Interviewer: The starting design is a 76-residue minibinder with this sequence: MSKEEKKKEQIKELEKLLAIAEAMLETTKNSSNRILLFPLAEEIEREIEKVKYTDYDVDYDPFKRLIEKIKYNSEQ
Its target is a DUF4367 domain-containing protein from Sutcliffiella horikoshii: MKKIRIYMLCIVFTFSFSFVVKANYTSEEFQESLFEIGYKSIYEAINEGNEHFNQEIALPVQLPPVAFTHSFGRFDNLDGDVNDKYDIEYVNKDTPQNHYKISIQPVKYGMDFRDNHIDQKIKLDDGNEAIYSTKAVNGFNLLVFERDKFQYILSVDKRISDIATSDILVEIANSIK

The two are predicted to dock like this:
Amino acid sequence: MKKIRIYMLCIVFTFSFSFVVKANYTSEEFQESLFEIGYKSIYEAINEGNEHFNQEIALPVQLPPVAFTHSFGRFDNLDGDVNDKYDIEYVNKDTPQNHYKISIQPVKYGMDFRDNHIDQKIKLDDGNEAIYSTKAVNGFNLLVFERDKFQYILSVDKRISDIATSDILVEIANSIK
Amino acid sequence: MSKEEKKKEQIKELEKLLAIAEAMLETTKNSSNRILLFPLAEEIEREIEKVKYTDYDVDYDPFKRLIEKIKYNSEQ
């Protein structure tokens, strides 16, 4: 009984050291914060760009095989026709490495890649060539390809590149209908 | 005030907000704040481009409110 009482006193002292947990955003607060600054749903962003280009952009139907909590997008339509693009993002508010982006812009405004930034050239199912790069953008691995006069850039956080591999990105690209 | 002076003033104010967001992104240890700061910085950069290429009047309040929200969360 004396040994049990000493243990109970230690438990009471550890109970007295409650830690203060900093509140994180709820899923709803996180999404509202993104929309408040100007992002919109992927659906709304795609519709805006499709009206602008007077055509429907095709999206991949597959995602990287990691968990995401939120998705959002925007369409840039700047007067002068030089920065028109779709940007789509998938994130996880609790797991920051789970970050996937899709950028789509007309080929005439697309990124050019230096030879020393190209790690692989990979043939897609439609016969077009994709470029895989681990060097072009800090923190991201990219798969870059063209379809219907648009350049697509699929980007994944390097920290998940052992899961979202070049083969996985190629599979995602081949899922565009 | 001329259109060009107004554009320069708006870009200057947006660049201040961008610098704040980038500094917070560089120092934050909170995952949720980091994930908000990244798209915040991207959206402020978009606003700068809108001011450069169009006759666009910036609403700074959404950016300021989110910066303040993130700052309080970082200090708690």
How does the binder sit?

Designer: Every structure and outcome here is computed, not measured. The binder's second helix makes most of the contacts. Its I35, L36 and P39 cover a hydrophobic target patch that includes F30, L34, F72 and V91, while its E42, E43 and R46 form salt bridges. The third helix rests against the target's Y25 and I37. This design is our first template, the running best on which each candidate is built.

Interviewer: What happens with S to P at binder position 31?

Designer: The candidate matches the template in silico, so serine stays. Both residues rest on the target's P96. Proline probably fits because this is the start of the second helix, where its rigid ring causes little disruption.

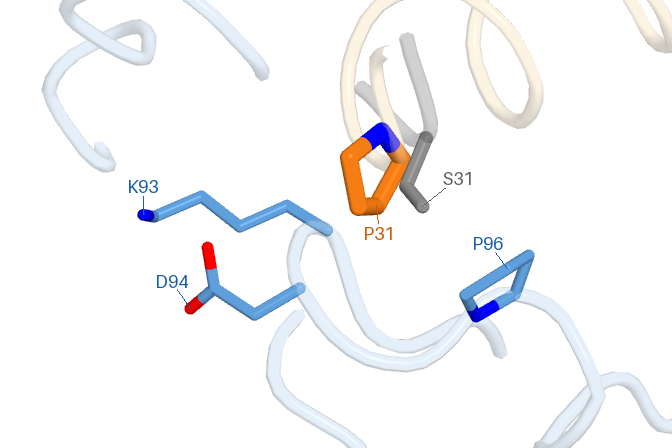
S to P at position 31, with the old side chain gray, the new one orange, and target residues K93, D94 and P96 blue. These views use one predicted model apiece and draw its polar contacts as dashes; the text follows the consensus of the predictions, so the two can differ.

Interviewer: And K to R at position 71?

Designer: It ties in silico and is not kept. Neither side chain at this third-helix position makes lasting contact with the target.

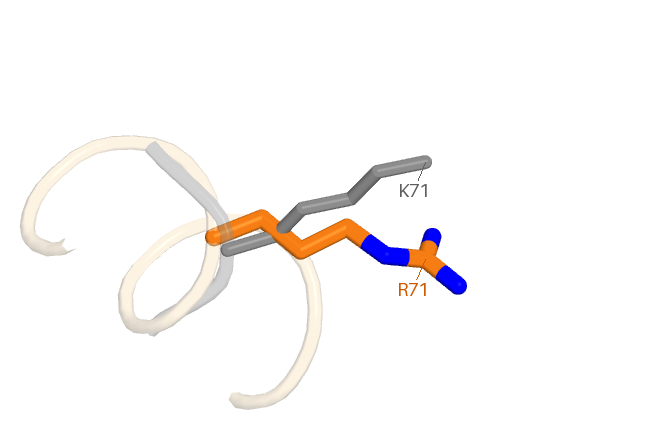
K to R at position 71, with the old binder overlaid on the new pose and no target residue near enough to draw.

Interviewer: What about K to Y at position 50?

Designer: This candidate far outperforms the template in silico and replaces it. Lysine, late in the second helix, touches only the target's L78. Tyrosine lies across D76, N77 and L78 and hydrogen-bonds to the N77 backbone. Its broad ring and polar tip plausibly anchor the helix to that loop. Elsewhere, binder R46 gains a hydrogen bond to target Y39, while binder N30 loses one to target N24.

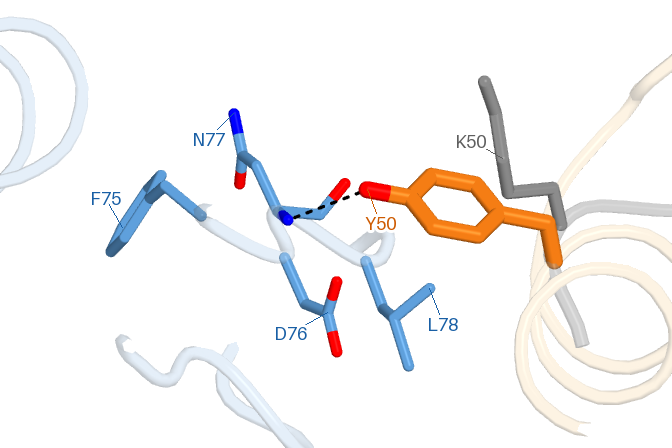
K to Y at position 50, beside target residues F75, D76, N77 and L78.

Interviewer: How does S to R at position 31 fare?

Designer: It underperforms in silico and is dropped. Arginine still meets the target's P96, so the local contacts offer no explanation. Binder R46 loses its bond to target Y39, though that need not be the cause.

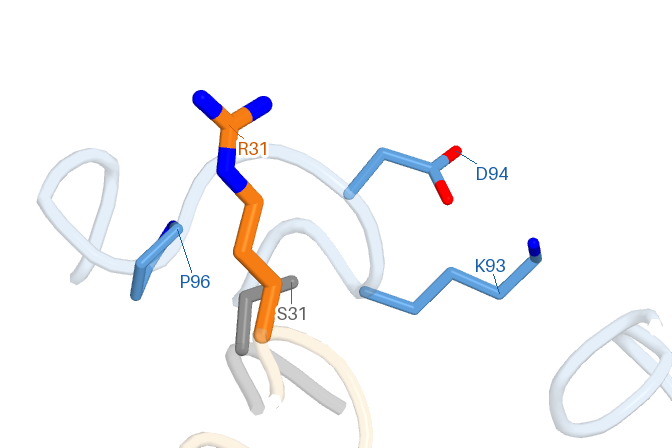
S to R at position 31, near target residues K93, D94 and P96.

Interviewer: And L to M at position 40?

Designer: Performance is unchanged in silico, and leucine stays. Either hydrophobic side chain reaches from the second helix to the target's I37. The bond from binder R46 to target Y39 disappears here too, suggesting it is dispensable.

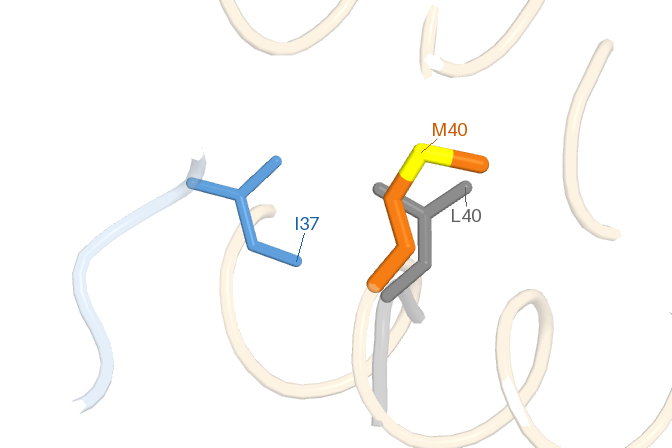
L to M at position 40, with target residue I37.

Interviewer: What comes of F to V at position 38?

Designer: The swap underperforms in silico, so the template stands. Phenylalanine extends from the second helix onto the target's H99 and F140, whereas valine only grazes H99. It seems too short to cover that aromatic surface.

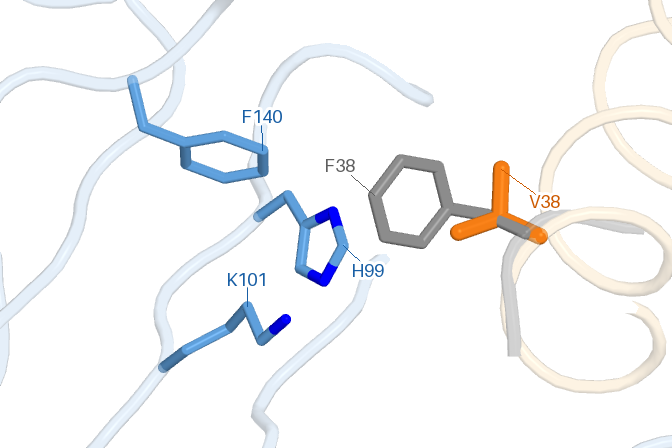
F to V at position 38, with target residues H99, K101 and F140.

Interviewer: How about Y to V at position 50?

Designer: In silico it underperforms by a wide margin, and tyrosine stays. Valine keeps the target's L78 but loses D76, N77 and the backbone hydrogen bond. Binder R46 also loses its links to target Y39 and D87. Hydrophobic contact with L78 alone apparently cannot replace tyrosine's reach and hydrogen bonding.

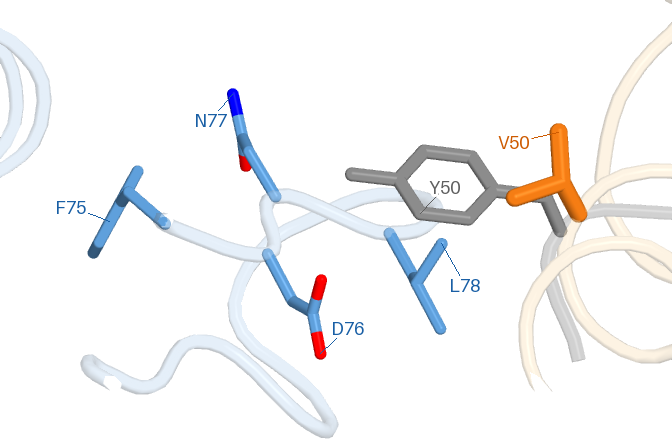
Y to V at position 50, beside target residues F75, D76, N77 and L78.

Interviewer: And I to V at position 35?

Designer: The candidate greatly outperforms the template in silico and takes over, carrying Y50 with it. Isoleucine, early in the second helix, sits against the target's F30, V91, K93 and P96. Valine keeps those and adds N92. Being one carbon smaller may let it settle more snugly, though the contacts change little for so large an effect.

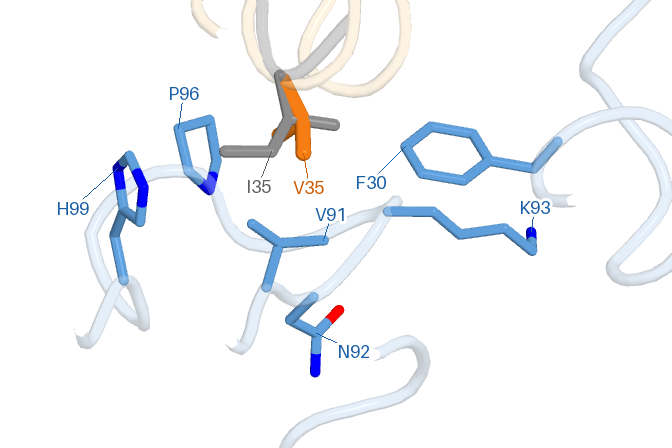
I to V at position 35, among target residues F30, V91, N92, K93, P96 and H99.

Interviewer: What does E to A at position 43 do?

Designer: It comes out level in silico, so glutamate remains. Alanine, midway along the second helix, gives up the salt bridge to the target's R74 but still touches I37 and Y39. That bridge seems to contribute little overall, perhaps because pairing charges costs them favorable contact with water.

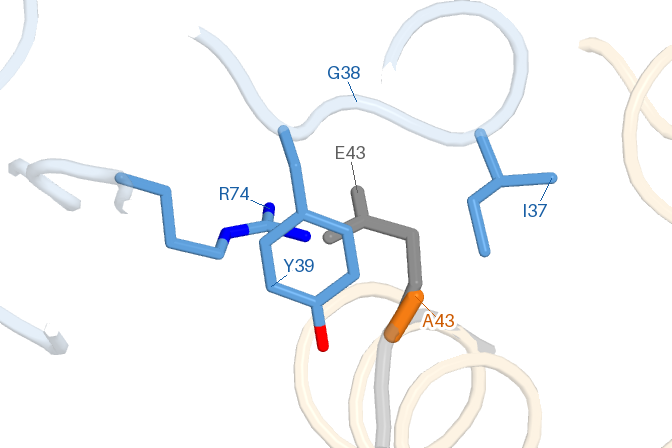
E to A at position 43, with target residues I37, G38, Y39 and R74.

Interviewer: And T to Y at position 54?

Designer: The result is a tie in silico, and the template holds. Threonine, in the loop after the second helix, contacts the target's L78 and D79. Tyrosine keeps L78 and exchanges the D79 contact for a hydrogen bond to the N77 backbone, apparently an even trade.

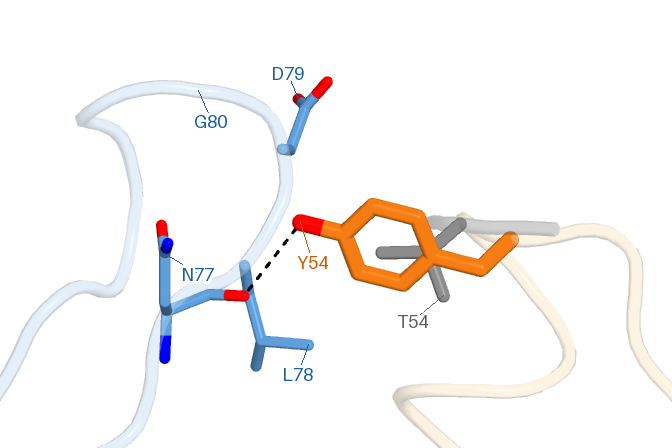
T to Y at position 54, near target residues N77, L78, D79 and G80.

Interviewer: What about R to Q at position 34?

Designer: This swap performs about equally in silico and is left out. Both side chains lean from the second helix onto the target's P96, so the positive charge appears unnecessary.

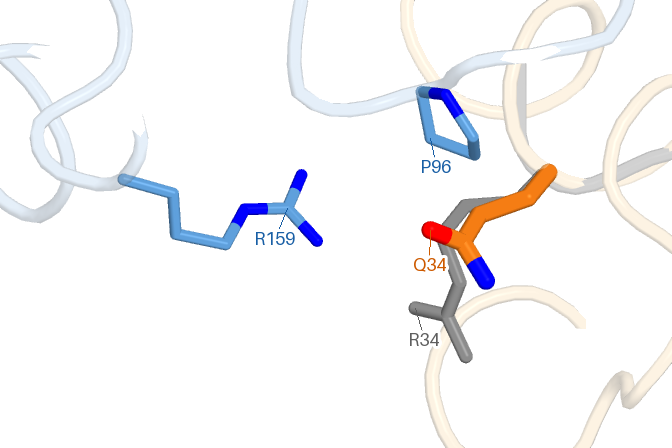
R to Q at position 34, with target residues P96 and R159.

Interviewer: How does R to S at position 46 turn out?

Designer: It keeps pace with the template in silico without replacing it. From the second helix, arginine forms salt bridges to the target's D76 and D87 and a hydrogen bond to Y39, but it also presses against the positively charged R74. Serine just hydrogen-bonds to D76. Relief from repulsion may offset the lost attractions.

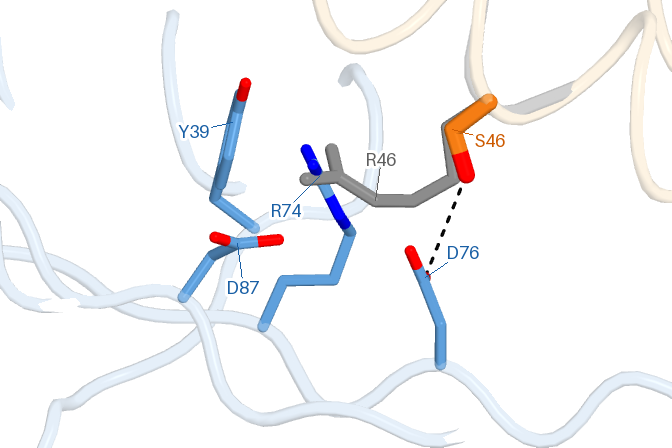
R to S at position 46, with target residues Y39, R74, D76 and D87.

Interviewer: And N to D at position 30?

Designer: There is no clear difference in silico, so asparagine stays. This binder loop position only brushes the target's N24 either way, which may be why the added charge matters little.

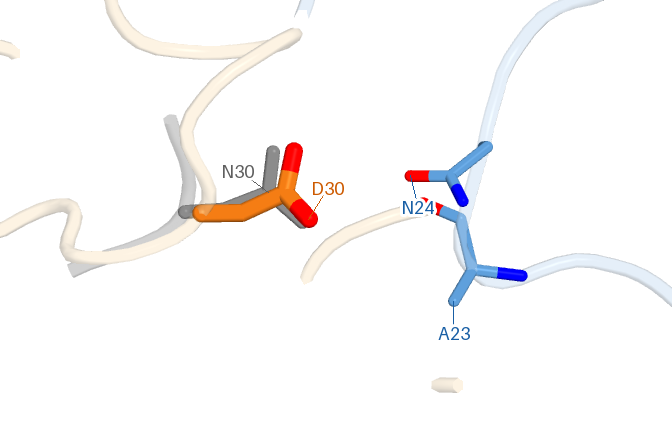
N to D at position 30, near target residues A23 and N24.

Interviewer: What happens with F to M at position 63?

Designer: The two designs are on a par in silico, and phenylalanine remains. Its ring, on the third helix, rests against the target's I37. Methionine hardly reaches that residue, so close packing here seems optional.

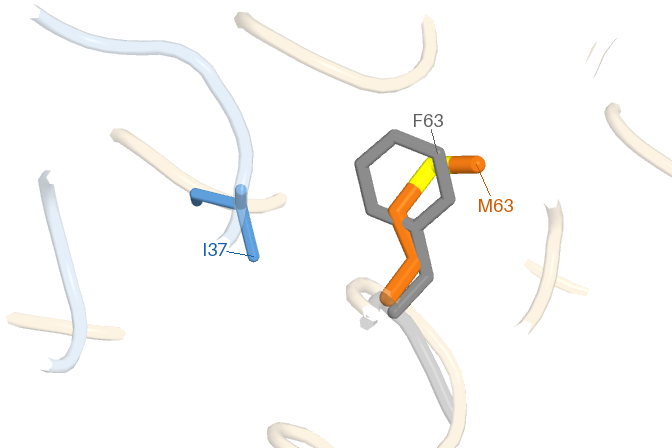
F to M at position 63, with target residue I37.

Interviewer: And F to H at position 63?

Designer: That candidate underperforms in silico and is set aside. Histidine only skims the target's I37, and binder E43 loses contact with I37 as well. Since methionine's contact is also faint, the likelier problem is histidine's polarity beside a hydrophobic residue.

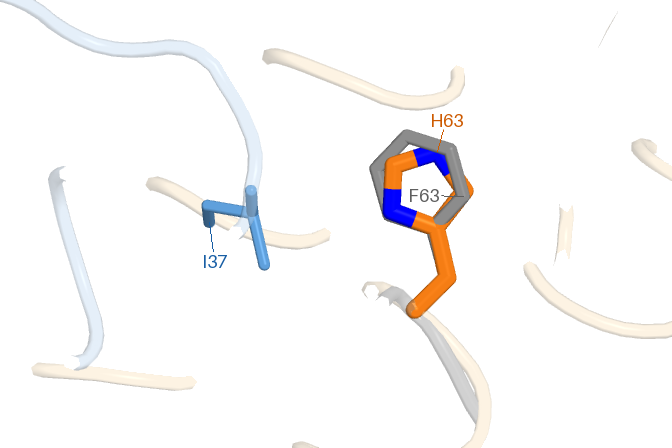
F to H at position 63, with target residue I37.

Interviewer: Which design is best overall?

Designer: The one combining K to Y at position 50 with I to V at position 35. It far outperforms the starting design in silico, and its interface is predicted with confidence. Its sequence is: MSKEEKKKEQIKELEKLLAIAEAMLETTKNSSNRVLLFPLAEEIEREIEYVKYTDYDVDYDPFKRLIEKIKYNSEQ

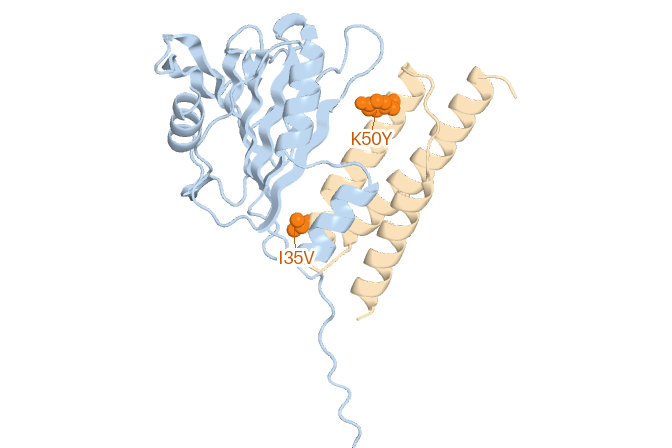
The whole final complex, with the target pale blue, the binder pale orange, and the changed side chains V35 and Y50 as orange spheres.

Interviewer: So what does this target want from a binder?

Designer: The predictions favor a helix anchored near both ends. At binder position 35, they prefer a compact valine against the target's F30, V91 and the loop from N92 to P96. At position 50, they prefer a tyrosine that lies along the target's N77 and L78 and bonds to the backbone. In between, binder F38 covers the target's H99 and F140. Binder L36 and P39 also sit on the hydrophobic patch, though no swap tests them.

Beside the target's I37, the predictions accept methionine in place of the hydrophobic residues at binder positions 40 and 63. The charges at positions 34, 43 and 46 can each be removed singly at little predicted cost. What the predictions disfavor is shrinking position 38 or 50 to valine, placing arginine at 31, or putting a polar histidine at 63.